Q: What surface does this nanobody cover on its target, an RrF2 family transcriptional regulator from Shimia?

Target: MRITKRTNIAMCVLMYCAANPNRLVTKHEIAAECNASENHLAQVIHKLALLGFLETQRGRSGGVRLAHKQEDICIGEIFRAIEGPFPVEECCAGTEIGCDHAATERLQDILREAAEAFYTRLDQVTLAALMDATDISAISPS

Starting nanobody: DVQLQASGGGSVQAGGSLRLSCVASQNILDFYGMGWYRQVPGSQRERVALILGENLNYAGSVEGRFTISRDNAKNSIYLQMNNLKPEDSAVYYCRAINEEAYWGQGTQVTVSS

The two are predicted to dock like this:
């Protein structure tokens, strides 16, 4: 399983907003802190806003903030929504003669269970819990 | 287009019970998460109970008193609210999430002392 750049940027955005809970943060400061292009950042912020994790405000004094308390955001929700379902059907994809159909189905079931275990672990972690265990002074100016 | 229809709100005295229902317009197995949030005027919505994959997540303030459940055949989730307290008074919203997030209309719960 490989975590996409989109998911990495999403987590960086959320952690930066969580580190600045009492103000709107700008796209420019997030782009600088997350080392992300403004185009990718805008797409990720838009997605997170559509999912209801961020609120955005237009205008010169506008910015981005968390739409919910950081203790109410499970990081498994983010990963599930951005990564989507694990493509277990691609196991043995392009395999010709000799692939045991029953063994292939058993493998797909096991991989589905492993993918669910991965997300289940992430579902148990809130954004707040993640921030407690991490020094974020490099992201949030004091 | 996903529609979530929440119902079951009302007025009850402290110590009472209510059961909220949320019916989805599509198969609820297509969602990664479903649950209940609540909102008091002037505050952000807060999580009450969430089904996320195989996990049940409850806010600490409701754990032991509220139970979320799912009926896949009826495309529904429920929130059984027991031993209600005045601080549980809020508008309760049903939410479902996959690659998008969907909200039901709110249902008012009022608990009088």
């Amino acid at each position: 399983m490989r975590i996409t750049k989109r998911t990495n940027i999403a987590m960086c955005v959320l952690m930066y907003c969580a580190a600045n809970p009492n103000r709107l943060v700008t796209k420019h400061e997030i782009a600088a802190e997350c080392n992300a292009s403004e185009n990718h950042l805008a797409q990720v912020i838009h997605k997170l806003a559509l999912l209801g994790f961020l609120e955005t405000q237009r205008g010169r004094s506008g910015g981005v903030r968390l739409a919910h308390k950081q203790e109410d955001i499970c990081i498994g929700e983010i990963f599930r929504a951005i990564e989507g379902p694990f493509p277990v059907e691609e196991c043995c994809a392009g395999t010709e003669i000799g692939c045991d159909h029953a063994a292939t189905e058993r493998l797909q079931d096991i991989l589905r269970e492993a993918a669910e275990a991965f997300y289940t672990r992430l579902d148990q972690v809130t954004l707040a819990a993640l921030m407690d265990a991490t020094d974020i002074s490099a992201i949030s100016p004091s | 287009d996903v529609q979530l229809q929440a119902s079951g709100g009302g007025s009850v005295q402290a110590g009472g019970s209510l059961r909220l229902s949320c019916v989805a317009s599509q198969n609820i197995l297509d969602f990664y998460g479903m649950g209940w949030y609540r909102q008091v005027p002037g505050s952000q919505r807060e999580r009450v109970a969430l089904i996320l994959g195989e996990n049940l997540n409850y806010a600490g303030s409701v754990e032991g008193r509220f139970t979320i459940s799912r009926d896949n055949a009826k495309n529904s989730i429920y929130l059984q609210m027991n031993n209600l307290k005045p601080e549980d008074s809020a508008v309760y919203y049903c939410r479902a999430i996959n690659e998008e997030a969907y909200w039901g209309q709110g249902t008012q719960v009022t608990v009088s002392s």

A: It lies across several helices and neighbouring loops. With both chains numbered sequentially, not by an antibody scheme, CDR3 meets a hydrophobic patch at target Leu51 and Phe53. CDR1 and CDR2 cover a more charged area around target Glu77, Arg80 and Asp123, and the framework reaches target His68 and Asp72. All structures and binding changes here are computed, not measured in a laboratory.

Q: The first step changes the binder's CDR3 with E100Q. What happens?

A: It is predicted to improve binding greatly. Glu100 only grazes target Leu51, whereas Gln100 rests against target Leu50. Removing a charge probably makes it easier to sit beside these leucines. CDR2 also gains hydrogen bonds to target Arg80 and Asp123, while those to the backbone of target Leu51 and Leu66 disappear. This design becomes the parent, the best so far, on which further changes are made.

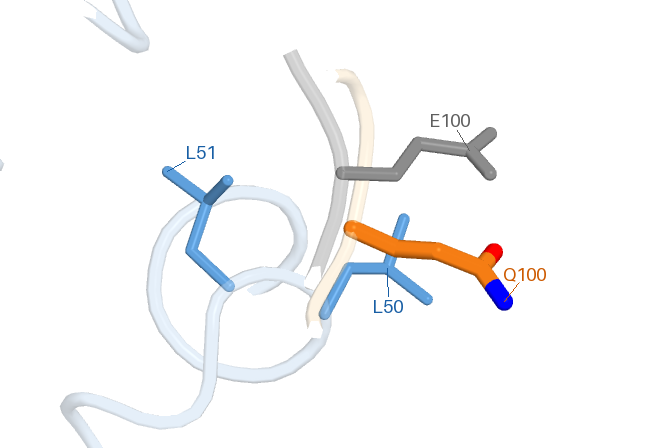
E100Q near target Leu50 and Leu51, with the old side chain gray, the new one orange and target residues blue. Each close-up shows one of several predicted models, with close polar atoms joined by dashes; the discussion ignores those that don't recur across predictions.

Q: What about I97L, also in CDR3?

A: This is predicted to be neutral. Like isoleucine, leucine lies against target Leu51 and Phe53, and it also reaches target Glu77. The two are equal in size and similarly hydrophobic, so they plausibly do the same job. The parent stays.

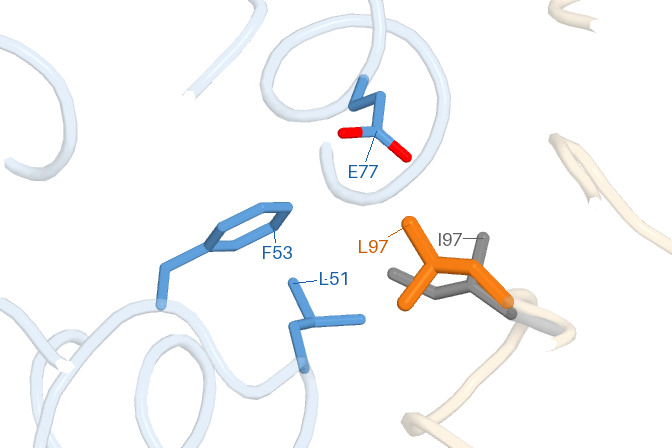
I97L with target Leu51, Phe53 and Glu77.

Q: And I97L together with G33S in CDR1?

A: The pair is predicted to be beneficial. Gly33 has no steady contact, but Ser33 hydrogen-bonds to target Glu77, while Leu97 makes the contacts just described. Since I97L alone is neutral, the serine appears to make the difference here, perhaps in concert with the leucine. Both are carried forward.

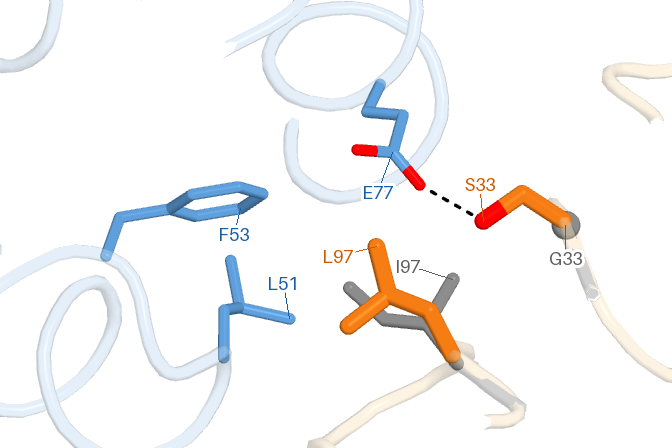
G33S and I97L with target Leu51, Phe53 and Glu77.

Q: How do N55L in CDR2 and R95P in CDR3 fare?

A: They are predicted to impair binding severely, and the variant has no reliable placement on the target. In the parent, Asn55 hydrogen-bonds to target Thr120 and Asp123, and Arg95 forms a salt bridge with target Glu77. Neither new side chain can do that, and proline may distort the base of CDR3. Either change could be responsible.

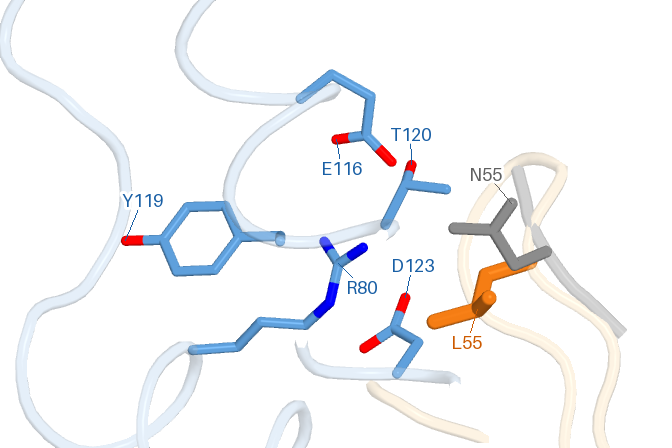
N55L, laid onto the parent's pose, with target Arg80, Glu116, Tyr119, Thr120 and Asp123.

Q: Next come L52N in CDR2 and L97Y. What is the result?

A: A strongly deleterious effect is predicted, with no trustworthy complex to inspect. Binder Leu52 normally lies against target Glu77 and Asp123, and Leu97 against the hydrophobic patch. Asparagine offers less nonpolar surface and tyrosine may be too bulky, but their effects cannot be separated.

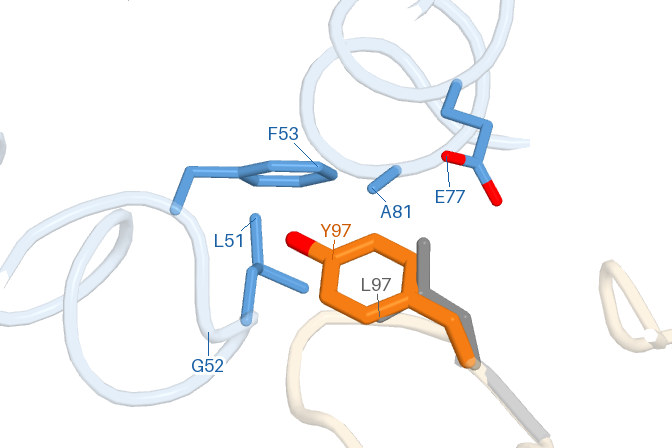
L97Y, overlaid on the parent's pose, with target Leu51, Gly52, Phe53, Glu77 and Ala81.

Q: What do Y32L in CDR1 and Q100I do?

A: Together they are predicted to be neutral. Tyr32 touches target Arg80 and Ala81, and leucine retains only Ala81. Ile100 meets target Leu50 as glutamine does. Unless the effects cancel, this suggests that being uncharged matters more at position 100 than having an amide. Neither is kept.

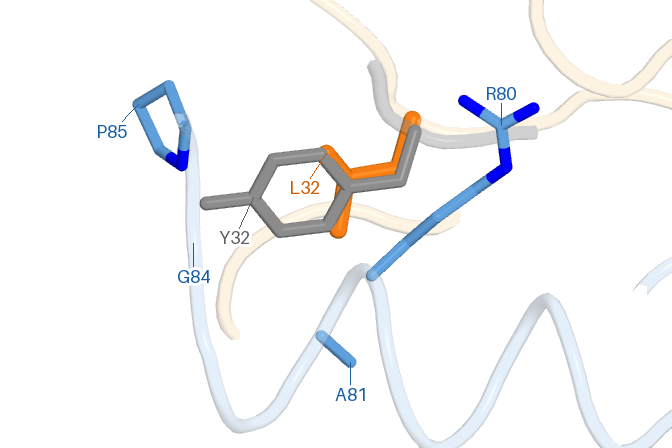
Y32L with target Arg80, Ala81, Gly84 and Pro85.

Q: And S33K with R95M?

A: These are predicted to be highly deleterious, and the binding mode becomes uncertain. Both original side chains bond to target Glu77. Methionine cannot form Arg95's salt bridge, and lysine, although positive, may be too long for serine's place. Moving the charge between these positions does not appear to preserve the interface.

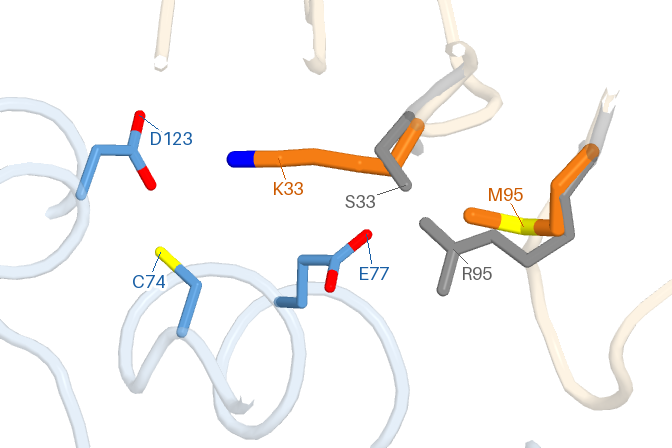
S33K and R95M, superimposed on the parent's pose, with target Cys74, Glu77 and Asp123.

Q: What follows from G53M in CDR2 and L97T?

A: Binding is predicted to be greatly impaired, with no dependable arrangement of the chains. Gly53 only skims target Arg80 and Glu116, so methionine adds considerable bulk there. Threonine brings a hydroxyl to where Leu97 meets target Leu51 and Phe53. Crowding or misplaced polarity could explain the result, but neither is established.

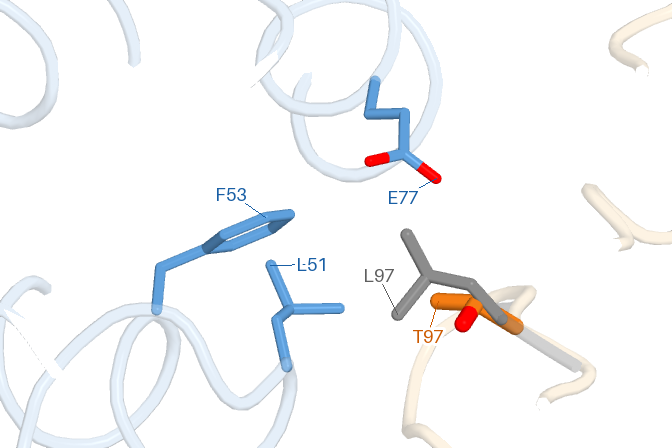
L97T, laid onto the parent's pose, with target Leu51, Phe53 and Glu77.

Q: How about N98L and A101V, both in CDR3?

A: They are predicted to improve binding. Val101 keeps alanine's backbone hydrogen bond with target Leu50 and its contact with target Leu51, then extends to target Gly52. Position 98 is marginal before and after, with leucine just brushing target Leu51. Extra nonpolar surface plausibly suits this patch, though neither change can be credited alone. Both join the parent.

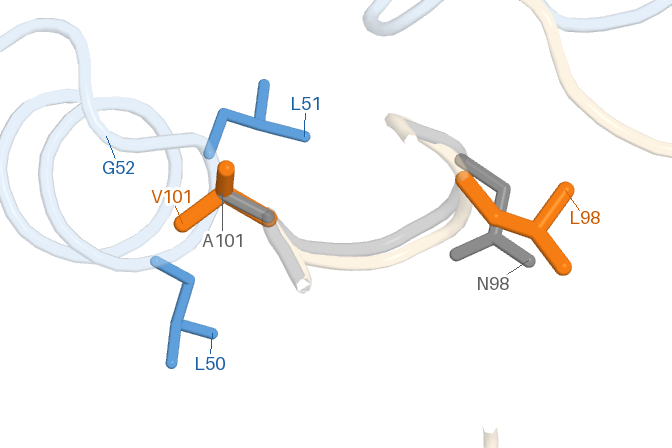
N98L and A101V with target Leu50, Leu51 and Gly52.

Q: What does G53D do by itself?

A: It is predicted to be neutral. Aspartate turns glycine's faint contact with target Arg80 into a salt bridge, but binder Asn55 loses a hydrogen bond to target Glu116. That loss, or the nearness of the new charge to Glu116, may offset the gain. Glycine stays.

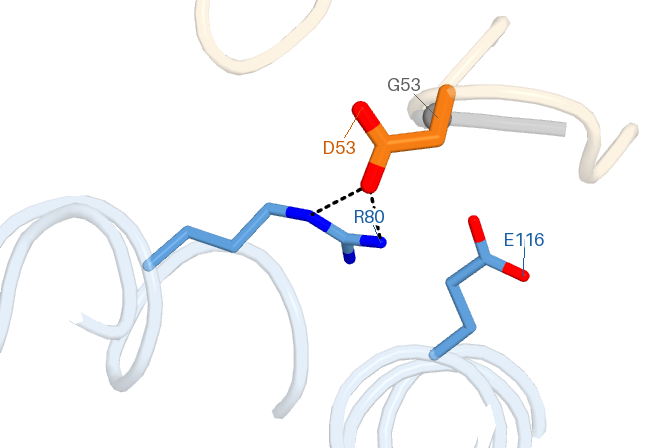
G53D with target Arg80 and Glu116.

Q: And asparagine at two positions, S33N and L52N?

A: That is predicted to impair binding. Asn33 still touches target Glu77 but lacks serine's hydrogen bond. Leu52 lies against target Glu77, Arg80 and Asp123, whereas Asn52 hardly reaches the last two. A looser fit around Glu77, which binder Leu97 also stops touching, is a plausible cause. The pair is dropped.

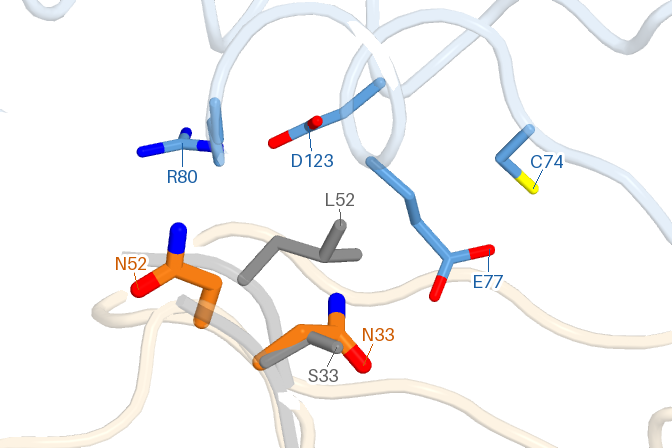
S33N and L52N with target Cys74, Glu77, Arg80 and Asp123.

Q: What is the effect of Y32R?

A: The change is predicted to be neutral and is not kept. Tyrosine in this parent covers target Arg80, Ala81, Gly84 and Pro85, and arginine retains all but Gly84. As with leucine earlier, the site seems to accept a side chain without a ring.

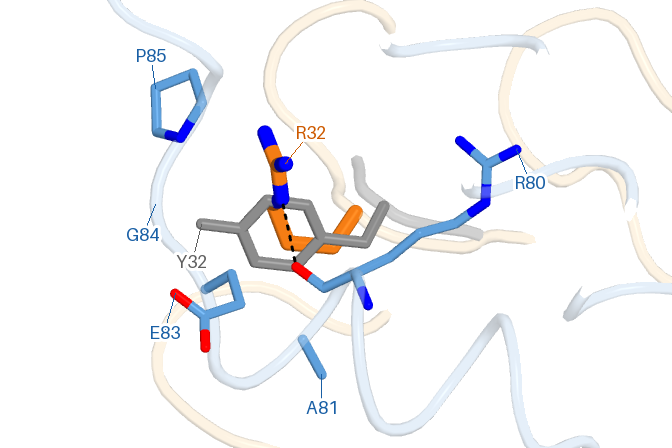
Y32R with target Arg80, Ala81, Glu83, Gly84 and Pro85.

Q: What about the aromatic pair S33Y and L52F?

A: It is predicted to be strongly deleterious. Tyr33 exchanges serine's hydrogen bond to target Glu77 for bonds to target Gly76 and Asp123, and also touches Arg80. Phe52 keeps only Asp123 among leucine's partners, and binder Asn55 loses its bonds to target Glu116 and Asp123. The rings may be displacing a better arrangement, so new contacts need not mean a better design.

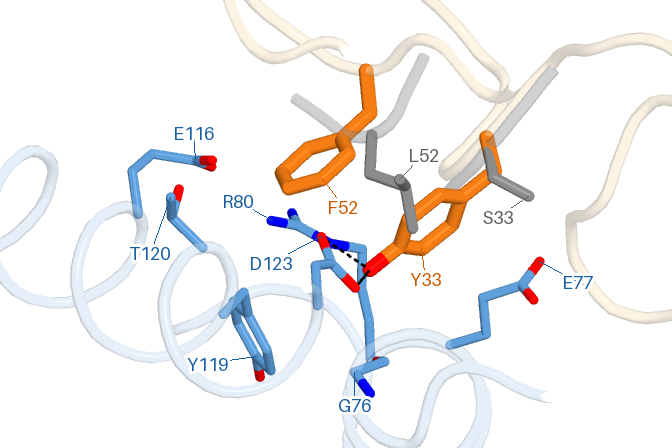
S33Y and L52F with target Gly76, Glu77, Arg80, Glu116, Tyr119, Thr120 and Asp123.

Q: And Y32F with L50F, in the binder's CDR2?

A: Impaired binding is predicted. Phe32 keeps tyrosine's contacts, while binder position 50 shifts from target Glu77 to Cys74. In the framework, Arg47 gains a salt bridge with target Glu77, but Gln44 loses its hold on target Leu66 and His68. Given the tolerance at position 32, L50F is the likelier cause, though it is not tested alone.

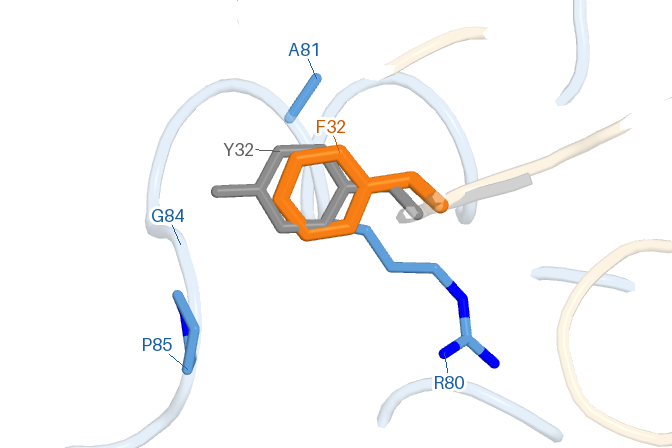
Y32F with target Arg80, Ala81, Gly84 and Pro85.

Q: How do L52Y and V101W turn out?

A: They are predicted to impair binding sharply, leaving the complex too uncertain to read. Leu52 fits against target Glu77, Arg80 and Asp123, and Val101 sits close enough to bond with the backbone of target Leu50. A large ring at either site could push the surfaces apart.

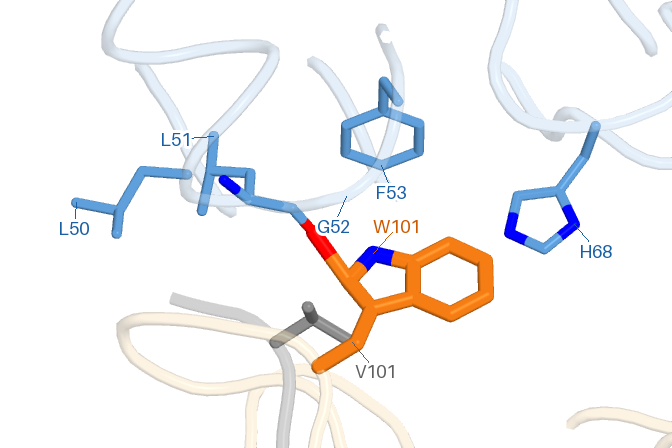
V101W with target Leu50, Leu51, Gly52, Phe53 and His68.

Q: What happens with S33G and L97V?

A: The combination is predicted to be neutral, so the parent stands. Gly33 loses the hydrogen bond to target Glu77, and Val97 makes only glancing contact with target Leu51, Glu77 and Ala81. Binder Tyr37 gains a bond to the backbone of target Asp72, but other contacts go, and the contacts do not really explain the outcome. Serine's earlier benefit seems to depend on its surroundings.

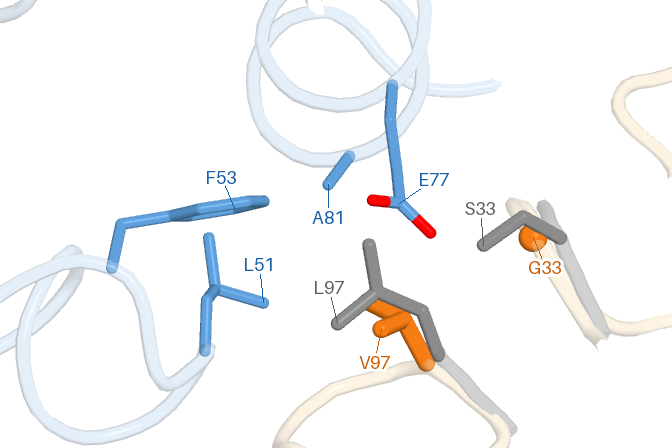
S33G and L97V with target Leu51, Phe53, Glu77 and Ala81.

Q: And L52I with R95K?

A: These are predicted to be neutral and are not adopted. Ile52 keeps leucine's contacts and adds target Cys74, while Lys95 preserves the salt bridge to target Glu77. An aliphatic side chain and a positive charge seem to be what these sites need.

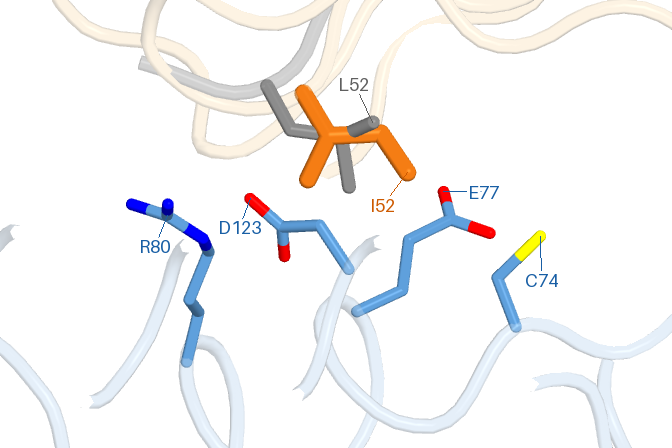
L52I with target Cys74, Glu77, Arg80 and Asp123.

Q: Which design is best overall?

A: It is the one carrying G33S, I97L, N98L, E100Q and A101V. Its modelled interface is confident, and it is predicted to bind far better than the start.

Final nanobody: DVQLQASGGGSVQAGGSLRLSCVASQNILDFYSMGWYRQVPGSQRERVALILGENLNYAGSVEGRFTISRDNAKNSIYLQMNNLKPEDSAVYYCRALLEQVYWGQGTQVTVSS

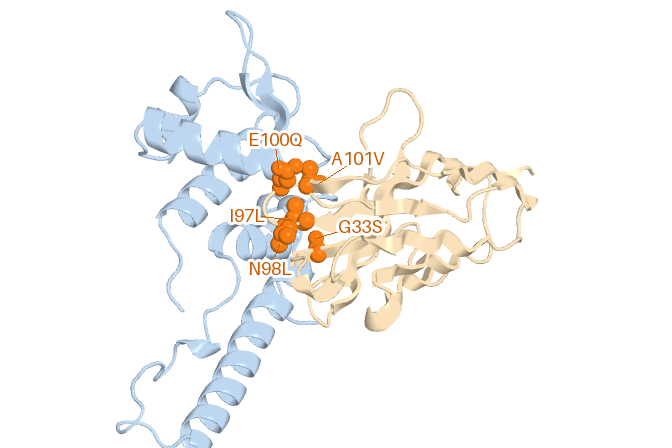
The final complex, with the target pale blue, the binder pale orange and side chains that differ from the start as orange spheres.

Q: What does this target want from a binder?

A: Against target Leu50, Leu51 and Phe53, the predictions favor an uncharged residue at binder position 100, the clearest single lesson, and modest aliphatic side chains at 97 and 101. Around target Glu77 they favor arginine or lysine at 95, a small residue at 33, leucine at 50 and leucine or isoleucine at 52. Asn55 supplies hydrogen bonds to target Glu116, Thr120 and Asp123, and framework Gln44 and Arg47 hold the loop around target His68 and Asp72. Position 32 is permissive.

The predictions disfavor glutamate at 100, loss of the positive charge at 95, asparagine at 52, and aromatic rings at 33, 50, 52, 97 or 101. Apart from the glutamate, these warnings come from paired changes, so each is less certain individually.